# Side-chain swaps in a minibinder against an HNH nuclease domain-containing protein

Target, an HNH nuclease domain-containing protein from Negativicutes: MLQKKKRVKLYGQKLKKLNQNIFERDNYRCIVCGKYVDDSHKFHHEPCGQDKSDEMSGGVVLCNECHYARHNTDKLKEIKTKCEEYLRGLYG

Starting design, a 92-residue minibinder: NEEREYRRFARLVIRVLIRIYRRNPASPALERVLEAILGDLALFRRKIEAYGRRHGISVVDAARALLRAIQREGETEEGLARIHAEFLPPLQ

Predicted complex (target, then binder):
Amino acid sequence: MLQKKKRVKLYGQKLKKLNQNIFERDNYRCIVCGKYVDDSHKFHHEPCGQDKSDEMSGGVVLCNECHYARHNTDKLKEIKTKCEEYLRGLYG
Amino acid sequence: NEEREYRRFARLVIRVLIRIYRRNPASPALERVLEAILGDLALFRRKIEAYGRRHGISVVDAARALLRAIQREGETEEGLARIHAEFLPPLQ
Repeated sequence: MLQKKKRVKLYGQKLKKLNQNIFERDNYRCIVCGKYVDDSHKFHHEPCGQDKSDEMSGGVVLCNECHYARHNTDKLKEIKTKCEEYLRGLYG
Repeated sequence: NEEREYRRFARLVIRVLIRIYRRNPASPALERVLEAILGDLALFRRKIEAYGRRHGISVVDAARALLRAIQREGETEEGLARIHAEFLPPLQ
């Protein structure tokens, strides 16, 4: 019964709580390279851009290097796919 | 209330340790402490509860004690080894 493309936008304390929950889910590790990342960093949205959603299934922890590579290098598709597969493994 | 306070101090512990990790990512003692904490957050909680029981203090005060120990000596291999032995020994 789930409508596709329903997006959540959060602000302030609610967004901060989401970030904390995503970091705890991902064990404070970049899901691509395994480096430790503290929760003063923001989770990476996947999908990003106009389809982003502020919910547990809408993001992952990435380190700065992998986040940069996700947007700016020839590894973009590989990292995007890893993020998608990771989330699919958690939420179906 | 106690749960909320515990989680607050536990997050501070994790944040401080990861920031130390960024300054010295090649520290074996720090990796052992981070793995003991982040590898199983429920087990970490139980170890801090056990510390509190051994010392006659609450789990909140035990988490605070861990944070203070990290702030005092968490930037040396020897300090991290003492922290691991004191706060994170195997449960009996």

The site on the target combines a helical stretch bearing Q20 and E24 with loops that present the aromatic Y28 and Y36 and the acidic D38 and D39. Binder helix 1 meets the acids with arginines and shares the tyrosines with helix 2. All structures and effects on binding described here come from computational prediction, not from measurement.

## I18L

Binder I18, in helix 1, packs against target Y28, Y36, V37 and D38. With leucine in its place, predicted affinity falls. L18 loses V37 but keeps the other contacts. The two side chains are the same size, so the position of the branch probably matters.

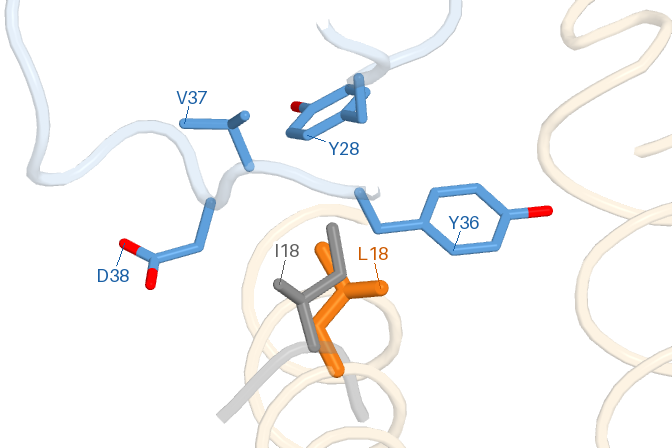
I18L beside target Y28, Y36, V37 and D38, with the old side chain gray, the new one orange and target residues blue. Throughout, dashed lines are the polar contacts of just the one model drawn; some don't hold up in repeat predictions, and the text doesn't count them.

## I18F

This variant puts phenylalanine at the same position, amid the target's tyrosines, V37 and D38. The modelled interface deteriorates relative to the start. F18 reaches the same partners as isoleucine, and binder E35 gains a hydrogen bond to target Y36. The contacts do not explain the decline, though the larger ring may fit less comfortably.

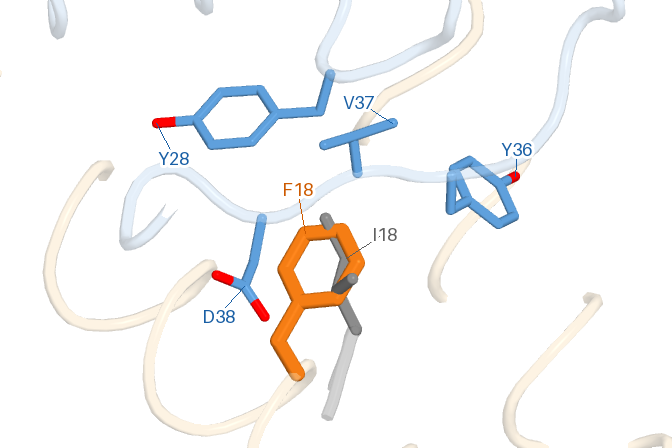
I18F among target Y28, Y36, V37 and D38.

## L34I

In binder helix 2, L34 rests on target Y36. Swapping it for isoleucine lowers predicted affinity. I34 still touches Y36, but the salt bridge from binder R7 to target E24 is lost, suggesting that a change of shape here can affect how helix 1 sits.

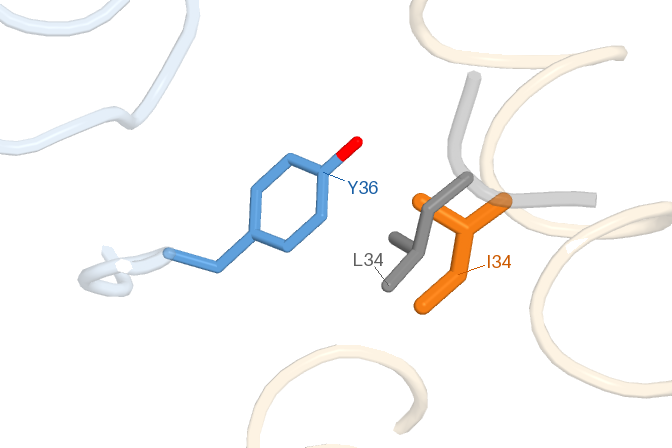
L34I next to target Y36.

## R15K

Lysine replaces binder R15, which lies against target D38 and forms a salt bridge with D39. The modelled interface is essentially unchanged in quality, and the start remains the running best. K15 only grazes D39, so the arginine's close contacts appear dispensable, at least while the positive charge stays.

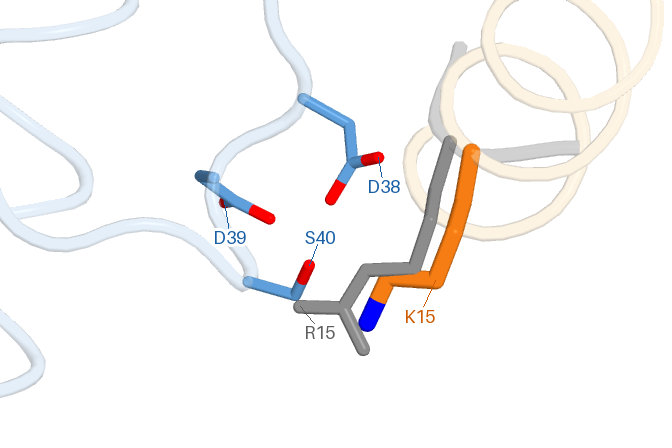
R15K near target D38, D39 and S40.

## R22M

Binder R22, which forms a salt bridge with target D38 from the end of helix 1, becomes methionine. Predicted affinity falls sharply. The variant cannot be placed reliably on the target, leaving its contacts unknown. Methionine is long but uncharged, so the charge pair is probably an important anchor.

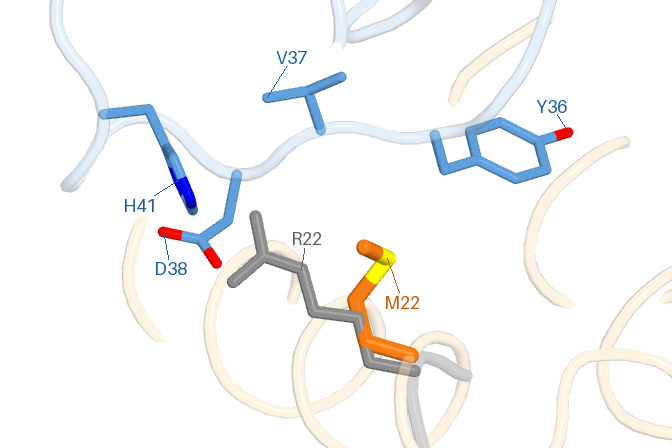
R22M overlaid on the earlier design's pose, with target Y36, V37, D38 and H41.

## Y21H

Binder Y21, in helix 1, leans on target Y36. With histidine here, the modelled interface improves, and this variant becomes the running best. H21 leans on the same tyrosine. Its smaller ring may sit there more easily, although no new partner accounts for the gain.

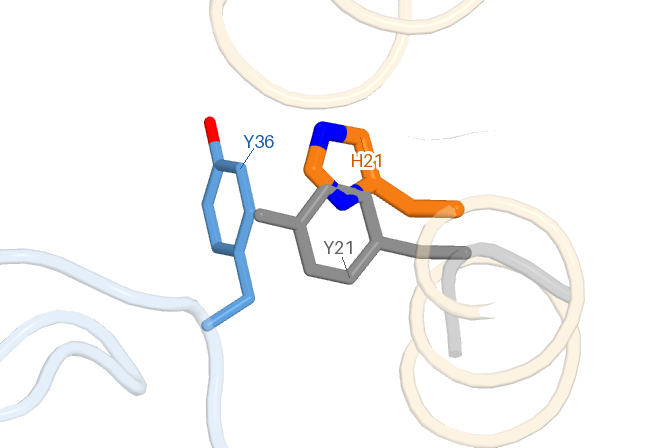
Y21H beside target Y36.

## I14K

On the Y21H background, lysine replaces binder I14, which contacts target Y28. Predicted affinity drops. K14 still meets Y28, but binder R19 loses a hydrogen bond to target S40. A flexible, charged side chain is probably a poorer cover for the aromatic ring than a compact hydrophobic one.

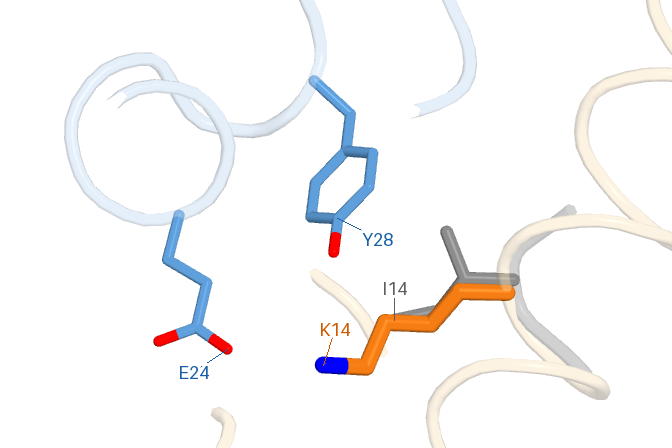
I14K with target E24 and Y28.

## R4E

Binder R4, early in helix 1, has no lasting contact with the target. Reversing its charge with glutamate raises predicted affinity, and the swap joins Y21H in the running best. E4 makes no lasting contact either. The effect may be indirect, since acidic residues tend to stabilize the N-terminal end of a helix.

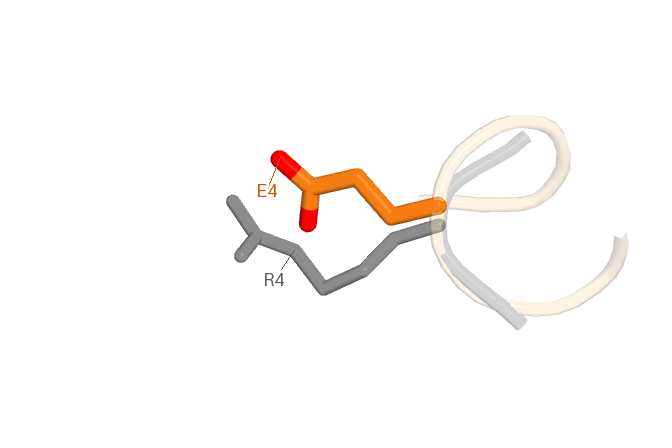
R4E, with no target residue near enough to be drawn.

## R11K/L34A

Binder R11 lies against target Q20, and binder L34 against target Y36. When they become lysine and alanine, the modelled interface deteriorates markedly. Both new residues keep those partners, but binder R19 loses a salt bridge with target D38. Shorter side chains may support the interface less well, though the effects of the two swaps cannot be separated.

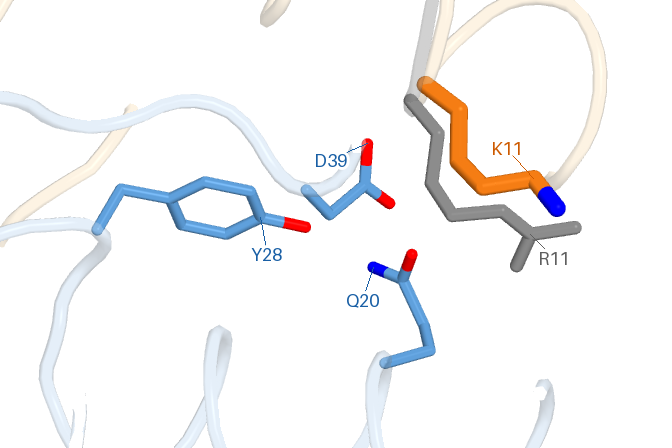
R11K with target Q20, Y28 and D39.

## E35R/L38M

Both swaps fall in binder helix 2, where E35 now only brushes target R29 and Y36, and L38 packs against target Y28 and Y36. The fall in predicted affinity is large, and no dependable binding pose emerges. Arginine might repel target R29, or methionine might fit the tyrosines poorly, but neither swap is tested alone.

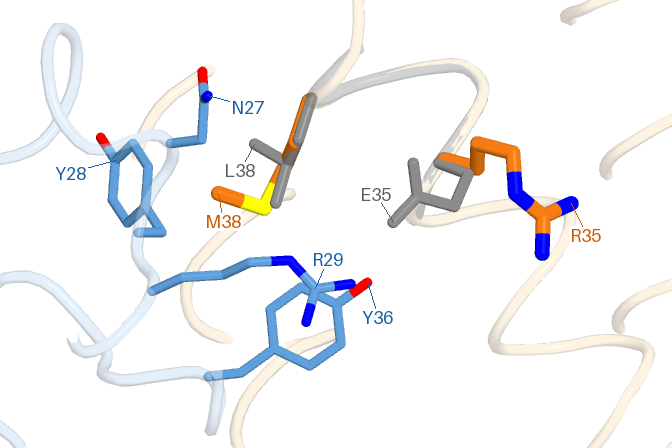
E35R/L38M overlaid on the earlier design's pose, with target N27, Y28, R29 and Y36.

## I20R/K47T

Binder I20 in helix 1 becomes arginine, and K47 in helix 3 becomes threonine. Neither original residue consistently touches the target. The modelled interface improves, and both swaps are carried forward. The new side chains also lack steady partners on the target, so contacts reveal neither the cause nor which swap contributes.

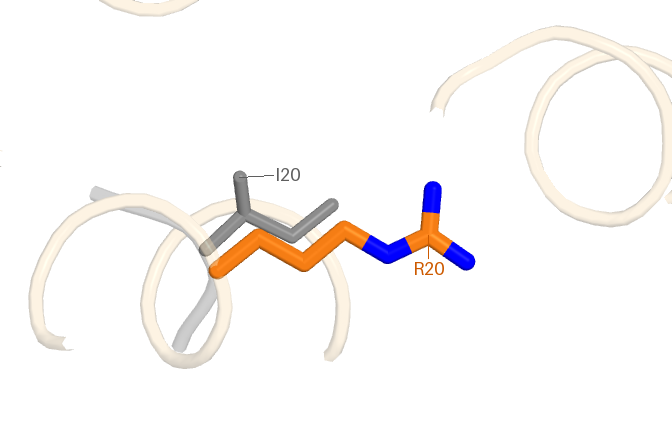
I20R, with no target residue close enough to appear.

## L41R/L88F

Arginine replaces binder L41, a helix 3 residue resting on target E24, while phenylalanine replaces L88, a binder loop residue with no stable target contact. Predicted affinity rises, and the pair enters the running best.

R41 only skims target E24, N27 and Y28, and F88 finds no steady partner. Elsewhere, binder R11 gains a salt bridge with E24, and binder L38 gains packing and a backbone hydrogen bond with N27, while binder R15 loses contact with target S40. A positive charge plausibly suits the surroundings of E24, but the benefit can be assigned only to the pair.

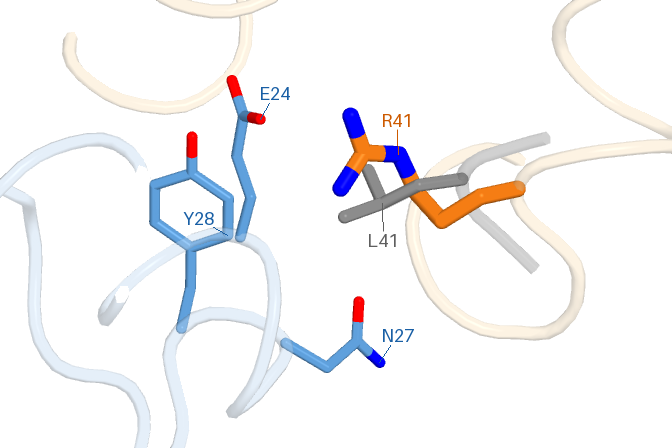
L41R near target E24, N27 and Y28.

## L34K/E35S

Binder L34 sits on target Y36, and its neighbor E35 lightly touches target R29 and Y36. With lysine and serine in their places, the modelled interface deteriorates severely. K34 still reaches Y36, S35 has no persistent contact, and the binder shifts on the target. Binder H21 loses its packing on Y36, E31 its hydrogen bond to Y36, and L38 its packing on target N27. A charge in this hydrophobic patch is a possible cause, although E35S may contribute.

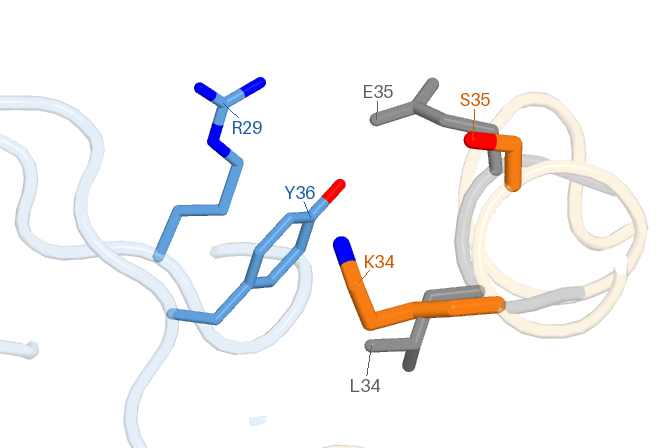
L34K/E35S beside target R29 and Y36.

## I18V

Valine shortens binder I18, which contacts target Y28, Y36, V37 and D38. Predicted affinity falls below that of the running best. V18 no longer reaches Y28, and binder E31 loses its hydrogen bond to Y36, although binder R15 and R19 gain packing on target S40 and D38, respectively. Taken with leucine and phenylalanine, this suggests that both the size and the shape of isoleucine matter.

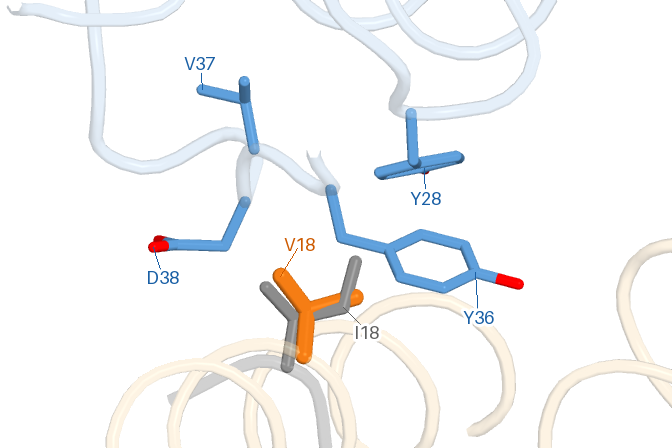
I18V among target Y28, Y36, V37 and D38.

## R11Y

In the running best, binder R11 packs against target Q20 and forms a salt bridge with E24. The swap to tyrosine brings a steep fall in predicted affinity. Y11 touches both residues but cannot pair charges. Binder R41 gains a salt bridge with E24 as binder R7 loses its own, and the links from binder E31 to target Y36 and binder L38 to target N27 lose their hydrogen bond and packing, respectively. A rigid, neutral ring seems a poor match for this polar region.

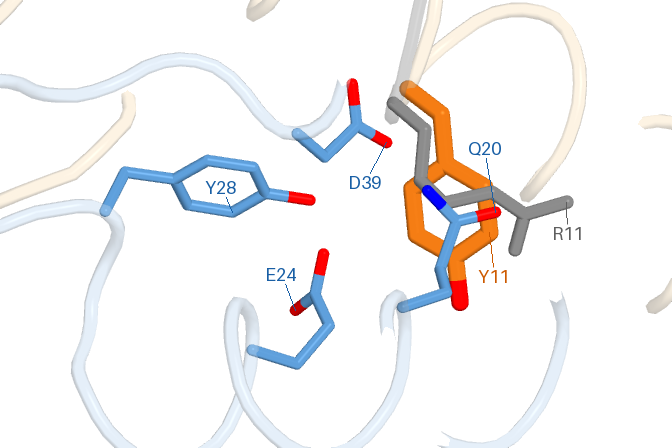
R11Y with target Q20, E24, Y28 and D39.

## R41W

Tryptophan replaces binder R41, which makes glancing contact with target E24, N27 and Y28. The modelled interface deteriorates greatly. W41 packs against E24 and Y28, but binder E31 loses its hydrogen bond to target Y36, and binder L38 no longer packs against N27. The bulky ring may disturb helix 2, and it also removes a positive charge near an acid.

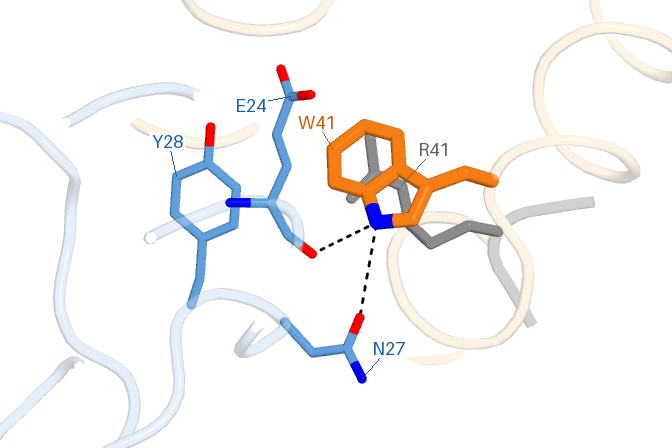
R41W beside target E24, N27 and Y28.

## R4E/I20R/Y21H/L41R/K47T/L88F

The best design overall carries these six swaps: NEEEEYRRFARLVIRVLIRRHRRNPASPALERVLEAILGDRALFRRTIEAYGRRHGISVVDAARALLRAIQREGETEEGLARIHAEFFPPLQ

Its predicted affinity is far above that of the start, and its interface is modelled with confidence.

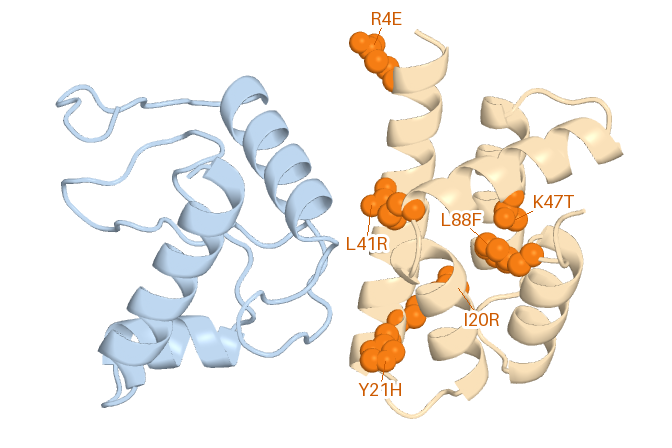
The final complex, with the target pale blue, the binder pale orange and side chains that differ from the start as orange spheres.

The predictions favor a closely fitted hydrophobic center over target Y28 and Y36, formed by binder I14, I18, L34 and L38. Isoleucine outperforms every alternative tried at 18, leucine is preferred to isoleucine at 34, and histidine to tyrosine at 21. Hydrogen bonds border this center, from binder E31 to target Y36 and, through the backbone, between binder L38 and target N27.

On either side, the predictions favor positive charge facing the target's acids. Binder R7 and R11 pair with target E24, with R41 nearby, while binder R19 and R22 pair with target D38. Binder position 15, facing target D39, accepts arginine or lysine. Swaps outside the contact surface, such as R4E, can also help.

The swaps to avoid, as modelled, are methionine for R22, aromatic rings for R11 or R41, and lysine for I14. The paired swaps that alter binder L34, E35 or L38 all fare very poorly, which argues for keeping that face of helix 2 intact.